A tryptophan, lying with a tyrosine and a second tryptophan in an aromatic cluster, was the landmark of the binding site on a SnoaL-like domain-containing protein from Betaproteobacteria. The binder was a 63-residue minibinder. All structures and binding outcomes described here were computed, and none was measured.

Target sequence: MTISQAGADNWLRNYGKAWEEAAPQRAGELFTEDCRYYETPFSEPEIGRDGVAKYWQAVPDSQSDVVFQHMVLAVQGQTVIAHWSASFTRLPSGNHVRLDGVFVLEFTDAGLCSSLREWWHREETPPK

Starting binder sequence: SREEEAREYIDYLIRENPEASDRELRRAFFAWLYERFIPNSPIGGKLDREAYMKIFKEAIARR

That tryptophan was the target's W19, and its companions were Y55 and W56. A binder loop reached this cluster, while the binder's second and third helices met the target around D61. Each design was compared with the reference, the best sequence up to that point, initially the starting binder. All swaps were in the binder.

The first design combined I43S and G45L in the loop. I43 had rested against the target's W19, Y55, W56 and V59, while G45 had only grazed its E39 and Y55. The predicted interaction suffered badly, and no reliable pose emerged. Serine probably left the aromatic cluster poorly filled, and leucine may have restricted a flexible backbone.

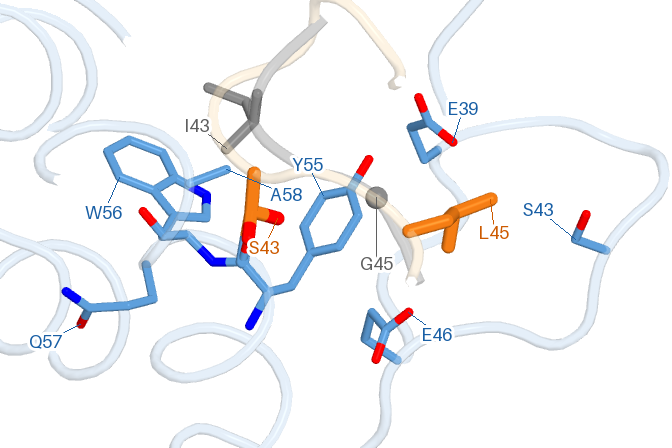
I43S and G45L near the target's E39, Y55 and W56, with old side chains in gray, new ones in orange and target residues in blue. These views use one predicted model apiece and draw its polar contacts as dashes; a bond that most other predictions lack is treated as absent in the text.

Next, I43A shortened the same side chain, and R49Y replaced a third-helix arginine that had touched the target's Q57 and formed a salt bridge with its D61. The modelled hold on the target loosened, and the binder's placement became uncertain. Alanine offered less nonpolar surface and tyrosine no positive charge, so either could have been responsible.

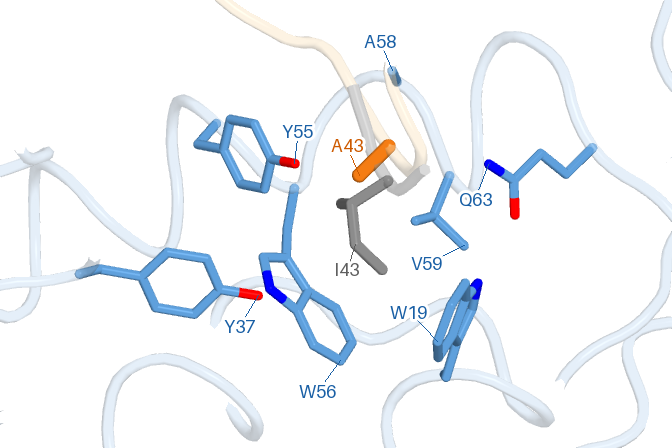
I43A among the target's W19, Y55, W56 and V59.

I38V and I43V each removed one carbon from a loop isoleucine, the first barely reaching the target's R90 and the second sitting in the aromatic cluster. The calculation placed this design above the reference, and both swaps were carried forward. V38 remained marginal, and V43 kept all four packing partners but lost a backbone hydrogen bond to the target's Q63. Valine evidently sufficed for the cluster, though the contacts did not explain the gain.

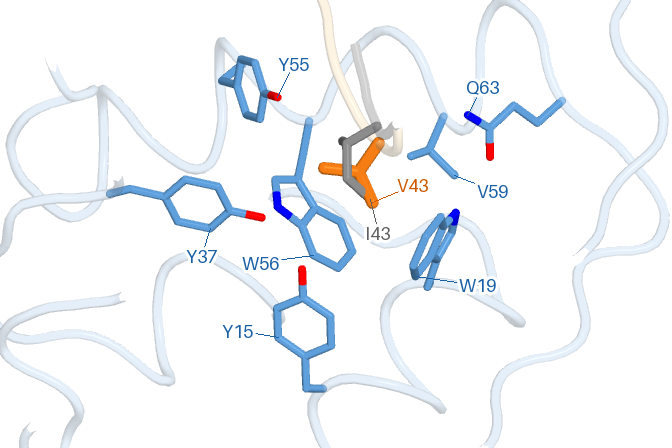
I43V with the target's W19, Y55, W56, V59 and Q63.

A31F enlarged a second-helix alanine that lay against the target's S62 and L91, and K46R changed a loop lysine paired with the target's E46. In silico, this looked like a major downgrade, with no dependable pose. Since arginine preserved the charge, the likelier cause was a phenyl ring crowding a space suited to a methyl group.

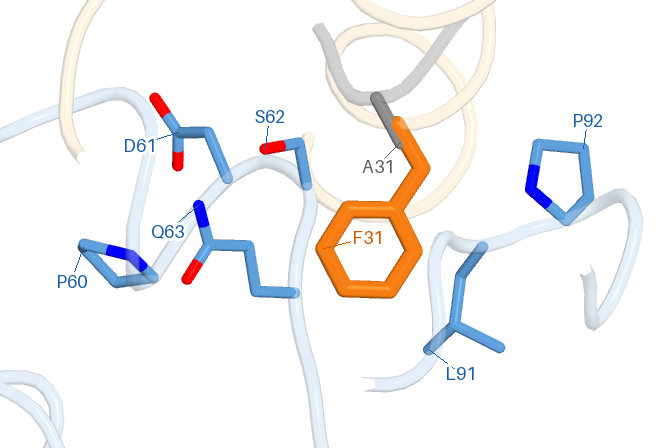
A31F beside the target's S62, L91 and P92.

P39A and V43F followed. The backbone of the binder's P39 had hydrogen-bonded to the target's R90 and R122, and V43 had occupied the aromatic cluster. The predicted verdict was strongly unfavorable, and the complex could not be modelled with confidence. Losing proline may have relaxed the loop, while phenylalanine may have been too bulky for the cluster.

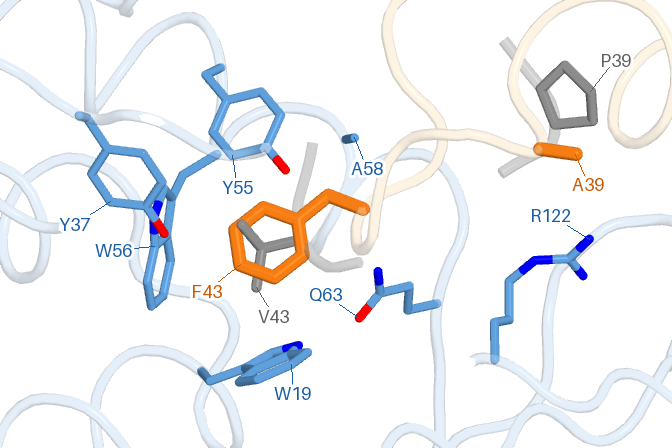
V43F and P39A with the target's W19, Y55, W56 and R122.

S41E replaced a loop serine hydrogen-bonded to the target's E39, and V43S changed the valine in the cluster. The computed interaction suffered severely, leaving no trustworthy pose. One swap brought an acid toward another acid and the other put a hydroxyl in nonpolar surroundings, both plausible costs.

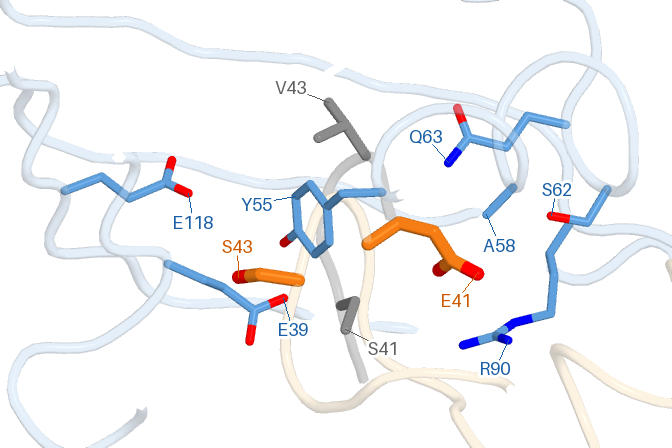
V43S and S41E, laid onto the reference pose, near the target's E39, Y55 and Q63.

N40S altered a loop residue that had only brushed the target's R90, W120 and R122, while R49D reversed the charge facing its D61. The predicted hold loosened greatly, and no convincing pose remained. Turning a salt bridge into a repulsion seemed the more probable cause, although N40 might have helped shape the loop.

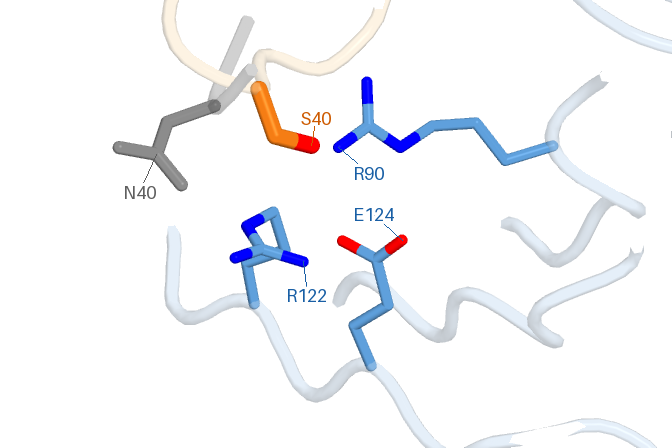
N40S near the target's R90, R122 and E124.

S41E was then paired with R49V, changing the binder's partners for the target's E39 and D61. The prediction placed this design below the reference. E41 hydrogen-bonded to the target's Y55 but pressed against the like-charged E39, and the binder's V49 made no lasting contact. A new backbone bond from V43 to the target's E39 apparently could not offset these changes. Because a pose survived here, the earlier collapse with S41E probably owed more to V43S.

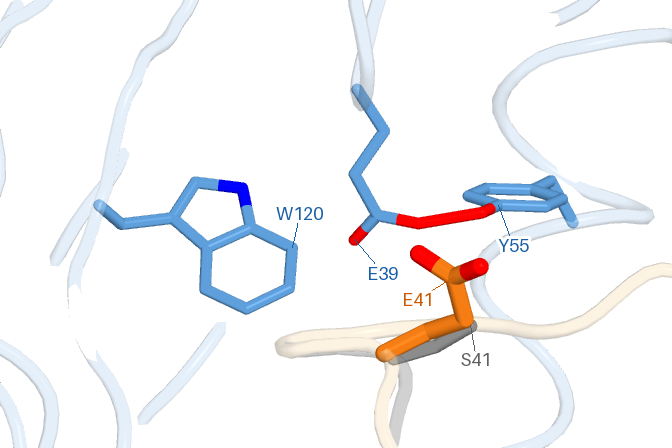
S41E among the target's E39, Y55 and W120.

E35R and V43E came next. The second-helix E35 had lain against the target's R90, P92 and S93, forming a salt bridge with R90 and hydrogen bonds with S93, despite the nearby acid E124; V43 had filled the cluster. In silico, the pair appeared a steep downgrade, without a credible pose. Burying a carboxylate among aromatic rings is costly, and R35 may also have been repelled by the target's R90.

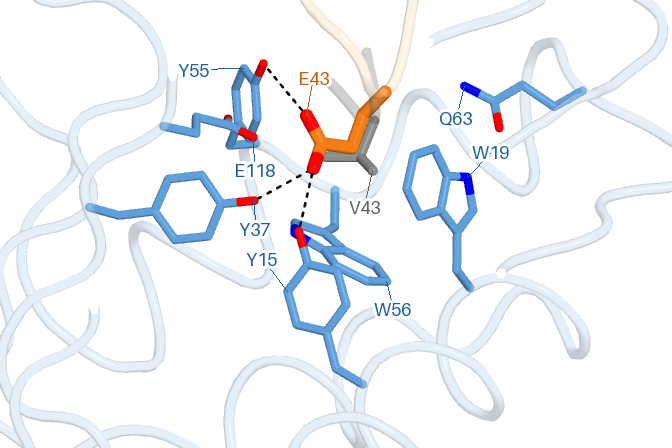
V43E surrounded by the target's W19, Y37, Y55 and W56.

P42L replaced a loop proline that had touched the target's W19, E39, L99 and W120, and R49Q neutralized the partner of its D61. The computed verdict was unfavorable. L42 additionally reached the target's W84 and made a backbone bond to E39. The binder's Q49 turned to the target's K54, and its R26 took up a salt bridge with D61. Extra contacts thus brought no net benefit, perhaps because the original arginine was better placed.

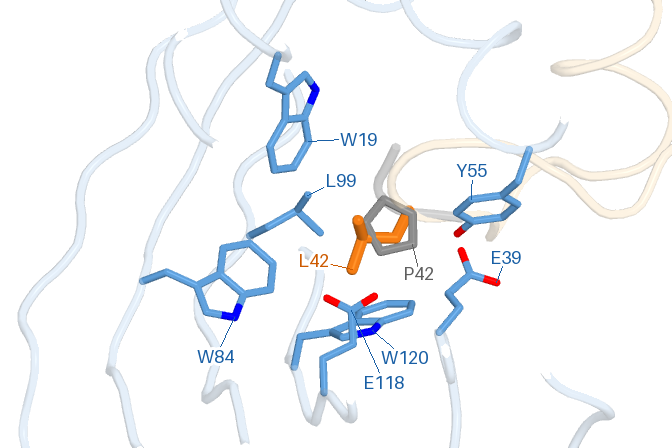
P42L with the target's W19, E39, W84, L99 and W120.

R49Q appeared again with A31R, at the alanine facing the target's S62 and L91. The predicted interaction suffered heavily, and the binder found no settled position. As the previous design had kept a pose with Q49, suspicion fell on the long arginine at position 31.

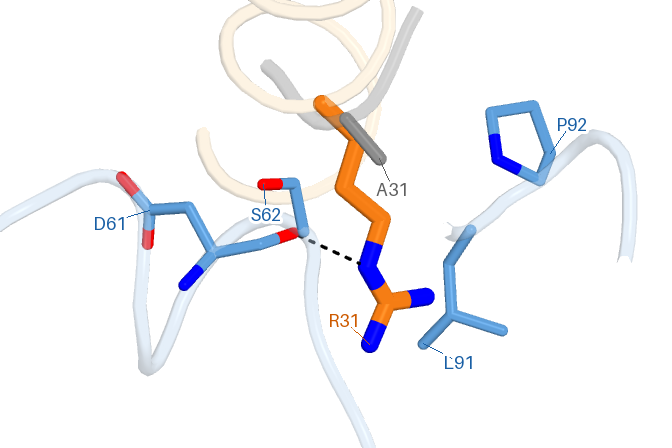
A31R beside the target's D61, S62, L91 and P92.

P42G removed the proline ring that had lain on the target's L99 and W120, and V43I restored isoleucine to the cluster. The modelled hold tightened markedly, and this design became the reference. G42 gave up the packing but made a backbone bond to the target's E39, while I43 regained its bond to Q63. The binder's S41 lost its bond to E39, yet the backbones of V38, S41 and G44 gained bonds to the target's R90, R122 and Y55, respectively. Glycine probably let the loop settle into this network, though its effect was not isolated.

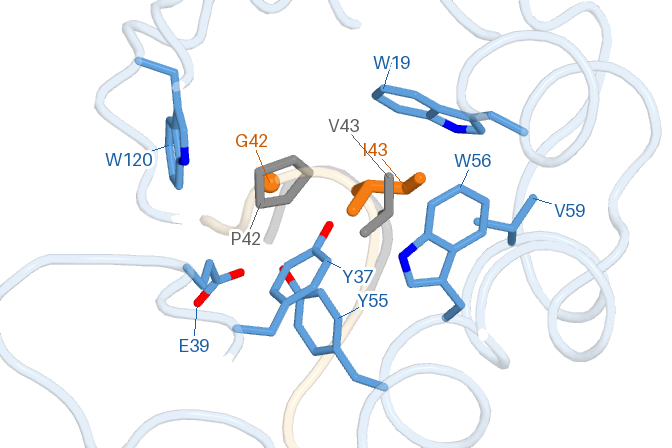
V43I and P42G with the target's W19, E39, Y55, W56 and W120.

G42A added a methyl group where the backbone had bonded to the target's E39, and I43V trimmed the residue in the cluster. The calculation ranked the pair below the reference. A42 touched the target's L99 and W120 and bonded to E39 and Q63, but V43 lost contact with Y55 and Q63, and the binder's G44 lost its bond to Y55. Even a small side chain at position 42 may have displaced the loop.

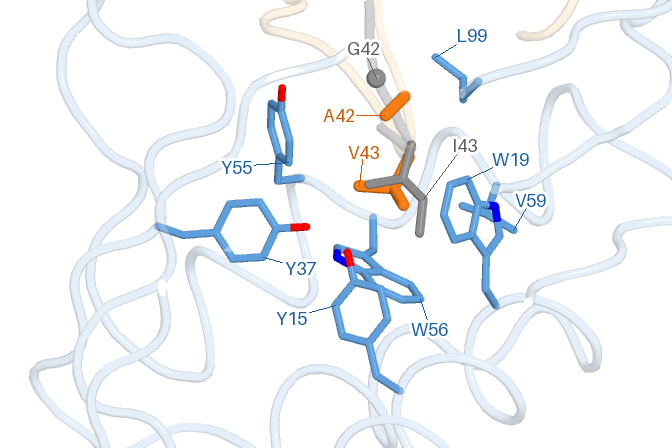
I43V and G42A near the target's W19, Y55, W56 and L99.

F30M and E35Y changed the second helix, where F30 had leaned on the target's D61 and E35 had met its R90, P92 and S93. In silico, the design looked like a large downgrade. M30 still touched D61, but Y35 kept only the packing against P92 and S93. The binder's V38 and P39 lost their bonds to the target's R90, and S41 its bond to R122, which N40 engaged instead. The glutamate had plausibly helped position R90 for the loop.

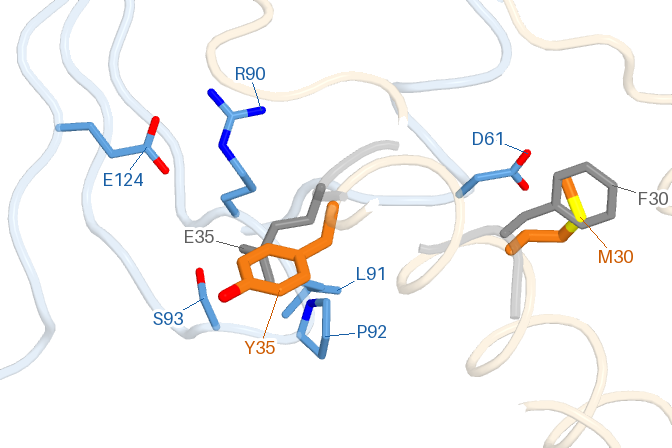
E35Y and F30M with the target's D61, R90, P92 and S93.

A31G removed the methyl group facing the target's S62 and L91, and K46L replaced the lysine that had bonded to its E44 backbone and E46 side chain. The predicted verdict was very unfavorable. Both new residues merely skimmed the target, and the binder's Y34 left D61, although its R27 gained a bond to the target's Q63. Lost packing, a lost salt bridge and glycine's weak helix preference could all have contributed.

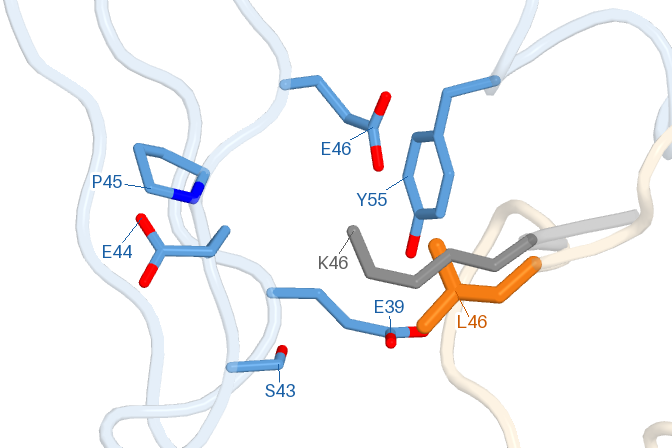
K46L near the target's E39, E44, E46 and Y55.

A31T and P39Y changed the alanine against the target's S62 and L91 and the proline bonded to its R90 and R122. The computed interaction suffered greatly, with no well-defined pose. Branched threonine may have fitted the helix contact poorly, and tyrosine lacked proline's backbone constraint.

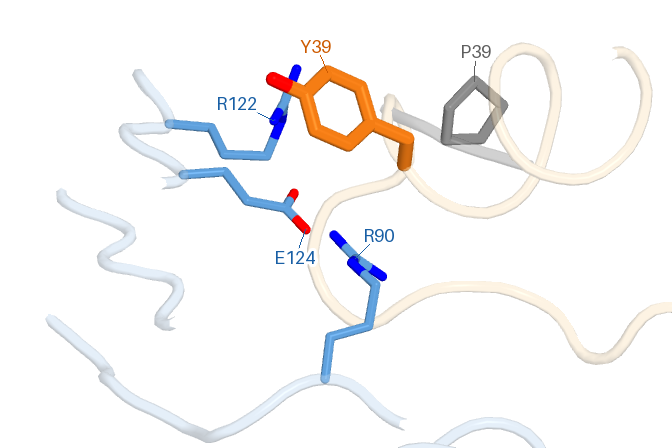
P39Y beside the target's R90, R122 and E124.

A31V revisited that alanine, together with L47Y at a loop residue that had scarcely touched the target's K54. The predicted hold loosened sharply, and again no pose could be trusted. Every replacement of A31, larger or smaller, had fared badly, suggesting a close fit, although each came with a second swap.

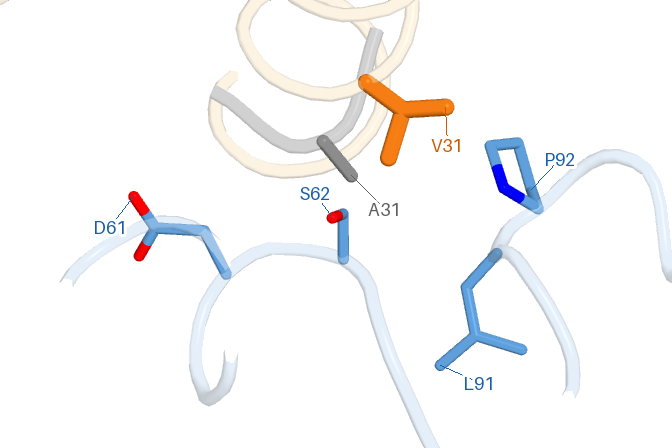
A31V with the target's D61, S62, L91 and P92.

R23Q changed a second-helix residue with no stable target contact, and I43V shortened the isoleucine lying on the target's W19, Y55, W56 and V59. The prediction placed this design above the reference, and both swaps were kept. Q23 made no stable contact either, while V43 let go of V59 but retained the three aromatics and the Q63 bond. The binder's R27 gained packing on the target's D61, and N40 on its W120. The source of the gain was unclear, but valine's success beside G42 suggested that alanine had been the liability in the G42A design.

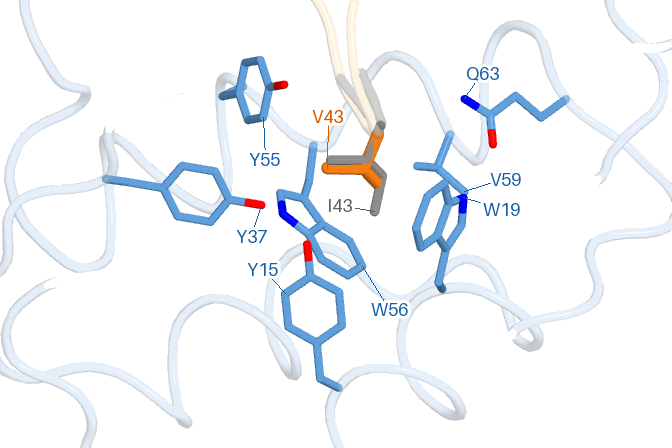
I43V among the target's W19, Y55, W56, V59 and Q63.

This design was the best overall. It carried R23Q, I38V, P42G and I43V, had a confidently modelled interface, and was predicted to bind far better than the starting binder.

Final binder sequence: SREEEAREYIDYLIRENPEASDQELRRAFFAWLYERFVPNSGVGGKLDREAYMKIFKEAIARR

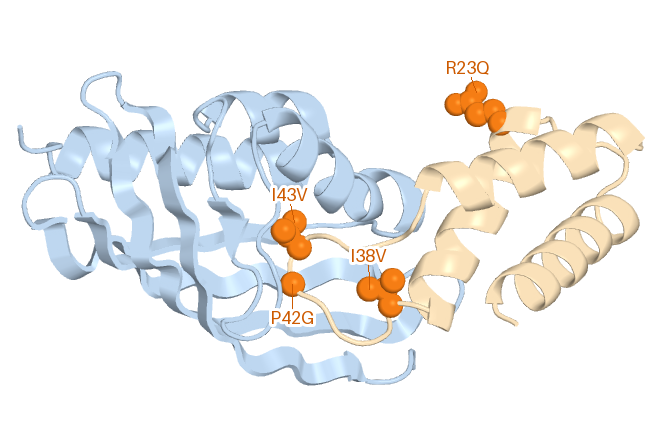
The final complex, with the target in pale blue, the binder in pale orange and side chains that differ from the start as orange spheres.

Although paired swaps left individual contributions uncertain, the predictions favored valine or isoleucine at binder position 43, against the target's W19, Y55 and W56, and disfavored tiny, polar, charged or aromatic replacements. Around it they favored a loop that bound largely through its backbone, with proline at 39, serine at 41 and glycines at 42, 44 and 45, reaching the target's E39, Y55, R90 and R122. Side-chain packing at position 42 was dispensable, and an acid at 41 was best avoided.

Beyond that stretch, the predictions favored alanine at binder position 31 against the target's S62 and L91, glutamate at 35 beside its R90 and S93, lysine at 46 for its E46, and arginine at 49 for its D61, which the binder's R27, F30 and Y34 also covered. The changes to avoid were resizing A31 and removing or reversing those three charges.